Side-chain edits in a minibinder against the flagellar secretion chaperone FliS

Target, bacterial FliS: MNGSAAISTYRSVSNQSAVVDTNPHQLVLMLIDGAIEKTGAALGRLRSGEIAEKGRLIGGSIAIIDGLRVSLDHEAGGELAANLERIYDYMSRRLLEANMRNEPAGLEEVISLLKEIREAWSAIPQEVRGGRCARSDGRQQTLAAQ

Starting minibinder, 85 residues: MAGMTIREQFQWIAREKPDKPPPPLSEAQQDLIREFILIIFEDDEGESAESLARLLDVLERLKRVVRRERRERREREEGRGRRRR

Modelled complex:
């Protein structure tokens, strides 16, 4: 409850205004959260037998994952970017396969991977997110809206 | 992933390259990603077929921007690689 209260709020009504001023680190978090939400919704639709809606939700999640993959900067990210690209590519293929075969396990696997990536992305220190907080200045300034 | 978890790799990059911030998404990329996110938020209305088509359109435009920017960077890197000789 506590950790997601602000996220739930701007996901609801004020999302458009917040997106205009959102820094790149937050943009990536929003994409990851969107993919998790759509894939989770697809899982629920699959269990309810709503196959057409499930397919559209999976398609949306694949589009989001492809956006994440396309936006990777291999020059700056090196080996990490290469590993993430392989993981995103795997997730897209896994989603396509799960969609064709109506397999809940594939959707669950992708959700688990997305959550792990989200945790890692959220853990990036503020001084490398582009909104620099001097790390030697006052020592611990984690000013991200956590 | 050879030897490190995704989380450990992110933390390693954050510690090992503090004076080399990740290059920001270009302004063109950021604008498209913002548009992409707004469509995602609208998809909560349950009209996912139309929203999906809009997402795919923005994704295609993003791919074109990234491909162009990547080509320009490769041309500069190829020039540098040859200049090492």

The site on FliS is mostly helical, and the starting binder meets it with three helices. Helix 1 lies against target Leu80, Leu84 and Trp121, while helix 2 covers a hydrophobic patch around target Val19, Leu27 and Leu31. Helix 3 runs past target Ala63, Gly67 and Val70 toward the acidic Asp73 and Glu75. Loops join the binder's helices, and the first is rich in proline. All structures and outcomes described here are computed, and none comes from a binding measurement.

Each design edits the best design so far, initially the starting sequence, and is compared with it.

1. Arg73→His, in binder helix 3, leaves predicted binding about the same. The arginine forms salt bridges with target Asp73 and Glu75, whereas the shorter, mostly neutral histidine keeps only a hydrogen bond to Glu75. These bridges seem to add little, as is common where water competes for charged groups. Arginine stays.

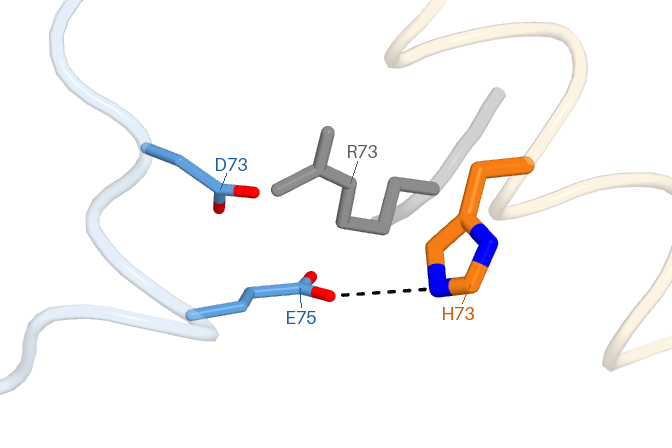
Binder Arg73→His, with the old side chain in gray, the new one in orange, and target Asp73 and Glu75 in blue. Only one of the repeated predictions is pictured each time, with dashes for its possible hydrogen bonds; some don't hold up in repeat predictions, and the text doesn't count them.

2. Asp43→Met, in the loop after binder helix 2, gives a predicted loss and is dropped. The aspartate has no consistent partner on the target, and the methionine design cannot be placed reliably, so contacts do not explain the result. A residue can evidently matter without a steady hold on the target.

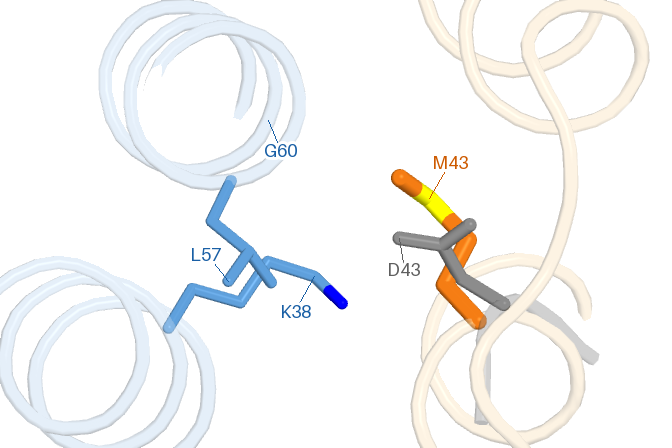
Binder Asp43→Met with target Lys38, Leu57 and Gly60.

3. With Leu62→Ser in helix 3, the binder is predicted to bind worse. Leucine rests against target Gly67, where the lack of a side chain leaves room for a bulky neighbor. Small, polar serine probably covers that surface poorly, although the edited complex is too uncertain to confirm this. Leucine is kept.

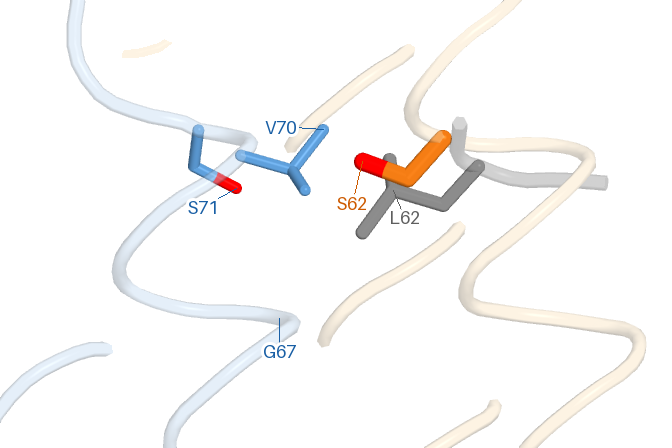
Binder Leu62→Ser with target Gly67, Val70 and Ser71.

4. Leu59→Ile, one turn earlier in the same helix, makes a poorer predicted binder. Leucine sits against target Ala63 and Asp66, and no dependable binding mode emerges for its replacement. Isoleucine is the same size but branches closer to the backbone, so shape may matter here as well as hydrophobicity. The edit is set aside.

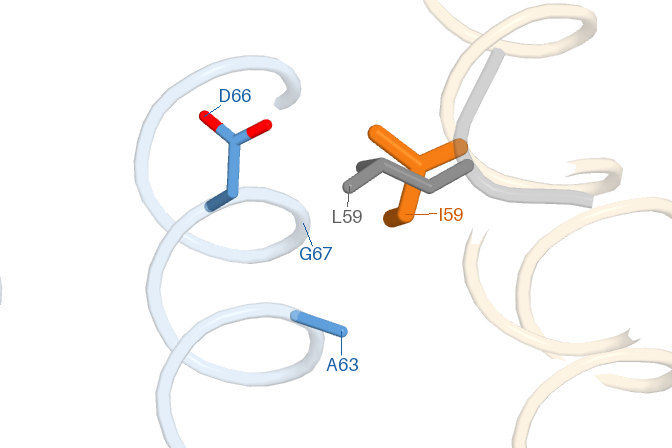
Binder Leu59→Ile with target Ala63, Asp66 and Gly67.

5. Val66→Ile, further along binder helix 3, is a predicted loss. Valine touches target Val70, and an extra carbon might crowd the meeting of the two helices. That reading is tentative because the edited binder's position is unclear. The starting sequence remains the best design so far.

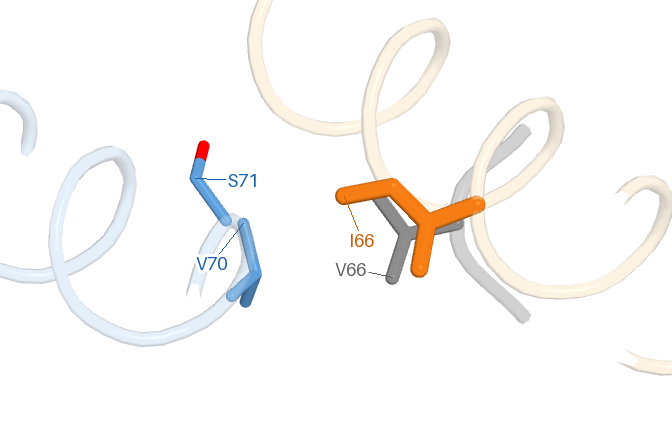
Binder Val66→Ile with target Val70 and Ser71.

6. Pro23→Tyr, in the binder's first loop, brings a large predicted gain. Proline lies against target Asp73 and Ala76, whereas tyrosine reaches in among Val28, Leu68, Ser71, Leu72, Tyr88 and Trp121. It also hydrogen-bonds to target Tyr88 and the backbone of Leu68. A mostly hydrophobic pocket with polar partners plausibly suits an aromatic ring tipped with a hydroxyl. The neighbors engage too: binder Pro22 gains a backbone hydrogen bond with target Asp73 and contact with Leu80, and binder Pro24 now meets Asp73. Tyr23 is carried forward.

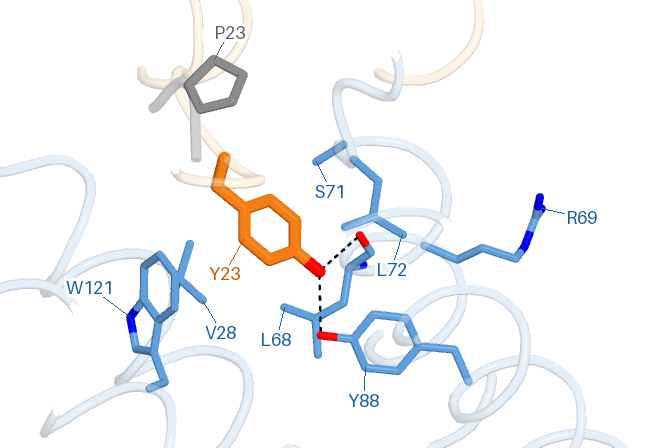
Binder Pro23→Tyr, with the old binder overlaid on the new pose, among target Val28, Leu68, Leu72, Tyr88 and Trp121.

7. Ile13→Val, in binder helix 1, is predicted to bind about as well as the best design so far. The smaller valine gives up target Asn83 but still touches Leu80, which suggests that the extra reach of isoleucine contributes little. The edit is not adopted.

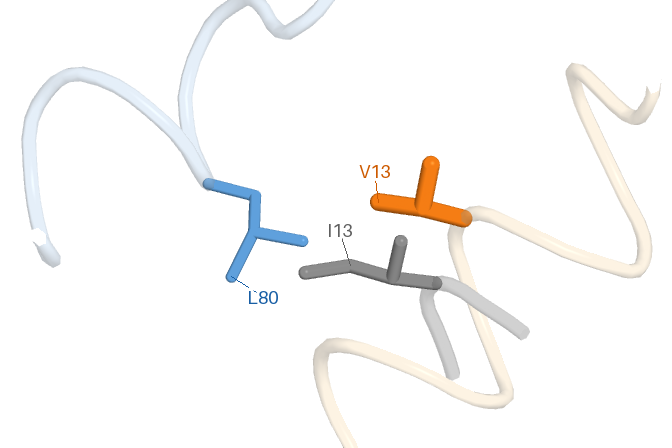
Binder Ile13→Val beside target Leu80, with the old binder overlaid on the new pose.

8. Tyr23→Ile, in the binder's first loop, produces a large predicted loss. Isoleucine retains only target Leu72 and Trp121 from the pocket, and its side chain cannot form hydrogen bonds. The backbone bond between binder Pro22 and target Asp73 also goes, as does a salt bridge from binder Lys63 to target Asp66. Contacts gained by helices 1 and 2 do not make up the difference. Hydrophobic character alone appears insufficient for this pocket, and tyrosine stays.

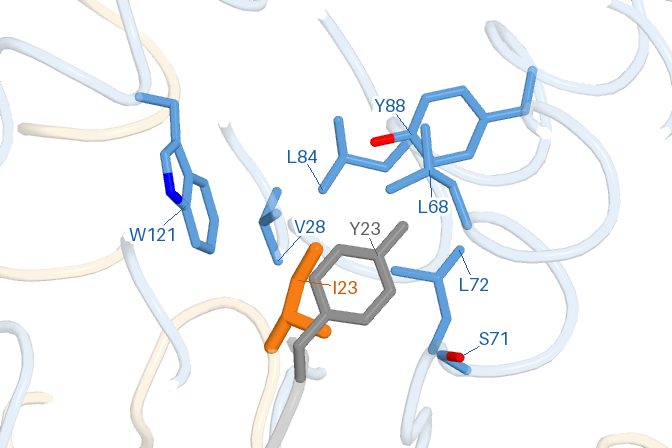
Binder Tyr23→Ile among target Val28, Leu68, Leu72, Tyr88 and Trp121.

9. Ile37→Leu, in binder helix 2, makes no clear difference to predicted binding. Both side chains contact target Leu27, Met30 and Leu31, and leucine adds Val19. Nearby, binder Ile40 and Phe41 pick up contacts without evident benefit. This patch seems to accept either branching pattern, unlike the surface facing binder position 59. Ile37 is retained.

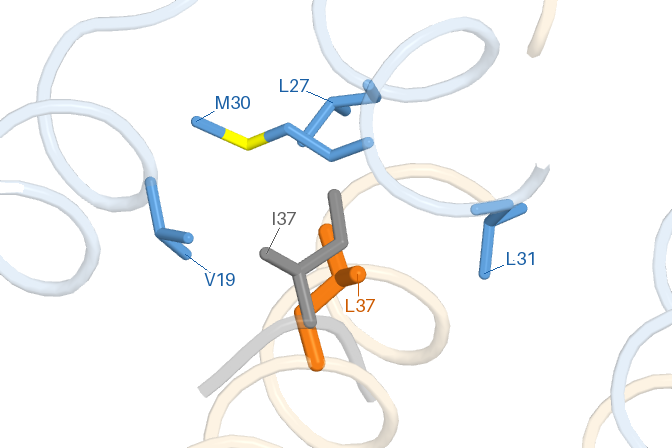
Binder Ile37→Leu with target Val19, Leu27, Met30 and Leu31.

10. Pro24→Arg, in the first loop, yields a better predicted binder. Proline simply touches target Asp73. Arginine keeps that contact, adds a salt bridge to the same residue and extends to Ala76. Pairing a positive charge with this acid, right beside the bound tyrosine, is a likely source of the gain, though a hydrogen bond from binder Gln9 to target Asn83 also appears. Arg24 joins Tyr23 in the best design so far.

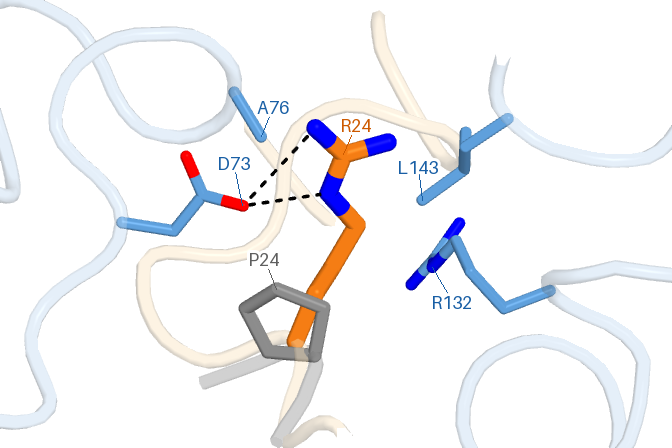
Binder Pro24→Arg with target Asp73, Ala76, Arg132 and Leu143.

11. With Tyr23→Phe in the same loop, the design is predicted to bind worse. Phenylalanine preserves the ring's contacts with target Val28, Leu68, Ser71, Leu72 and Trp121, but loses the hydrogen bonds to Tyr88 and the Leu68 backbone. Because the two side chains differ only by a hydroxyl, this is good evidence that those bonds count. Tyr23 remains.

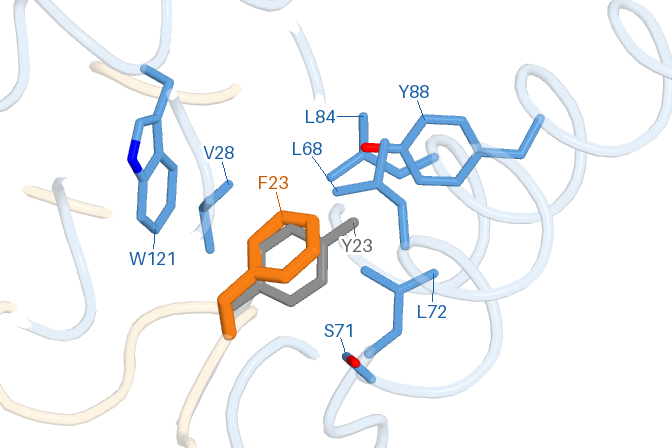
Binder Tyr23→Phe among target Val28, Leu68, Leu72, Tyr88 and Trp121.

12. Glu77→Arg, late in binder helix 3, is neutral for predicted binding. The glutamate has no steady partner in the best design so far, while arginine forms a salt bridge with target Glu75. As in the first design, charge pairing at this end of the helix seems to carry little weight. Glu77 is left in place.

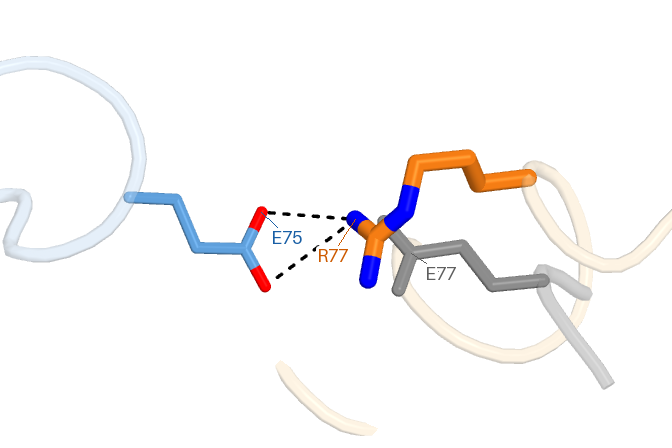
Binder Glu77→Arg beside target Glu75.

13. Ile13→Gln, in binder helix 1, gives a predicted gain. Like isoleucine and valine, glutamine touches target Leu80, but its amide also hydrogen-bonds to the backbone of Gly77. Keeping the packing while adding a polar link may explain why it does what valine does not. Elsewhere, binder Arg70 gains a hydrogen bond to the backbone of target Val70, and binder Gln9 loses touch with Leu80. Gln13 is carried forward.

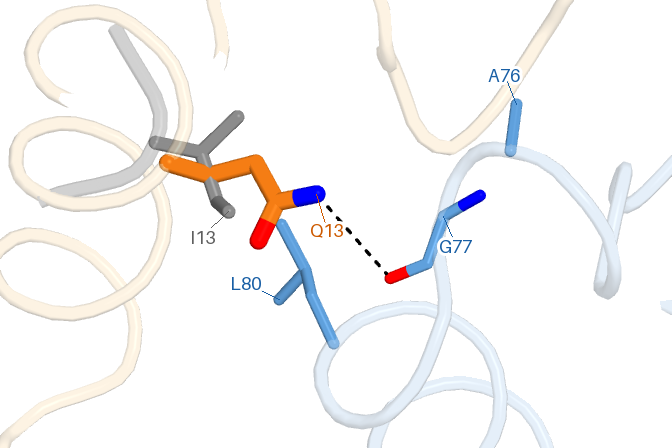
Binder Ile13→Gln with target Ala76, Gly77 and Leu80.

14. Pro22→Val, in the binder's first loop, leaves predicted binding essentially unchanged. Valine maintains the backbone hydrogen bond with target Asp73 and the contacts with Leu80, Ala81 and Leu84, losing only Trp121. A compact nonpolar side chain appears to be enough, with or without the proline ring. Pro22 stays.

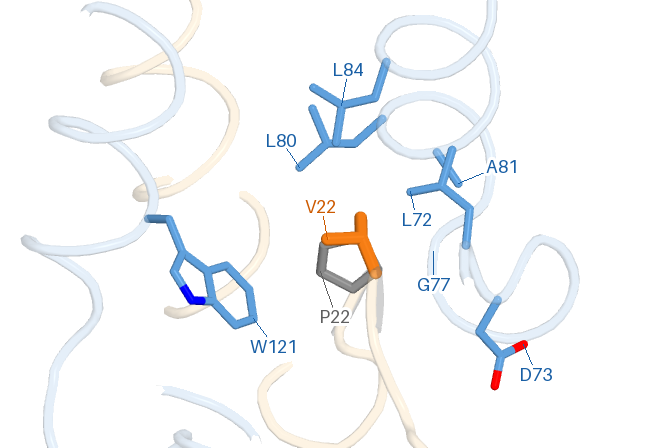
Binder Pro22→Val with target Asp73, Leu80, Ala81, Leu84 and Trp121.

15. Glu47→Gly, in the second loop, makes a comparable predicted binder. Removing the side chain costs a salt bridge with target Arg45 and contacts with Glu53 and Leu57, while the backbone hydrogen bond to Arg56 survives. The rest of the loop may compensate: binder Asp43 now pairs with target Lys38, and the backbone of binder Glu45 bonds to target Arg45. The edit is not kept.

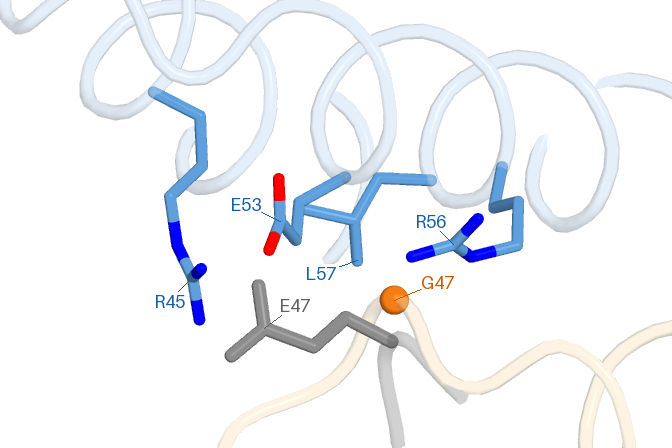
Binder Glu47→Gly with target Arg45, Glu53, Arg56 and Leu57.

16. Gly46→Glu, in the same binder loop, brings neither a predicted gain nor a loss. The glycine backbone hydrogen-bonds to target Lys38, whereas glutamate finds no lasting partner, and the bond from binder Arg70 to target Val70 also disappears. Neither link seems essential. Gly46 is retained.

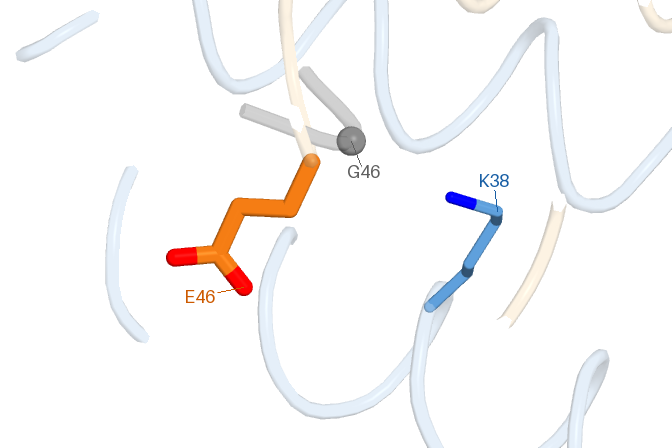
Binder Gly46→Glu beside target Lys38.

The best design overall is design 13, which carries Ile13→Gln/Pro23→Tyr/Pro24→Arg. It is predicted to bind far better than the start, and its interface is modelled with confidence.

Final sequence: MAGMTIREQFQWQAREKPDKPPYRLSEAQQDLIREFILIIFEDDEGESAESLARLLDVLERLKRVVRRERRERREREEGRGRRRR

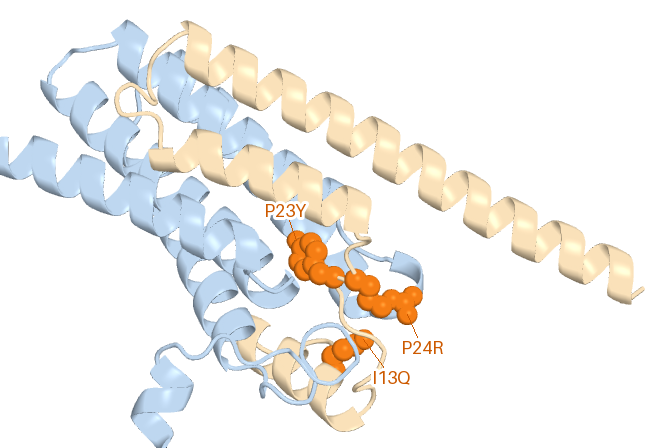
The whole final complex, with FliS in pale blue, the binder in pale orange, and binder Gln13, Tyr23 and Arg24 as orange spheres.

Above all, the predictions favor tyrosine at binder position 23, with its ring in the pocket lined by target Val28, Leu68, Leu72 and Trp121 and its hydroxyl bonded to Tyr88 and the Leu68 backbone. Around it, they favor arginine at 24 to pair with target Asp73, and glutamine at 13 to touch target Leu80 while bonding to the Gly77 backbone. Either proline or valine serves at 22.

The modelled interface also rests on hydrophobic side chains from the binder's helices. These include Phe10, Ile33, Phe36 and Phe41, which are never edited here, and position 37, where isoleucine and leucine fare alike. On helix 3, edits to the starting sequence favor keeping Leu59, Leu62 and Val66.

The predictions argue against proline, isoleucine or phenylalanine at binder position 23 and, with less structural certainty, against methionine at 43, serine at 62 and isoleucine at 59 or 66. The charge edits at 46, 47, 73 and 77 change little, so a salt bridge to this target is expected to be worth more beside the tyrosine pocket than at those outlying positions.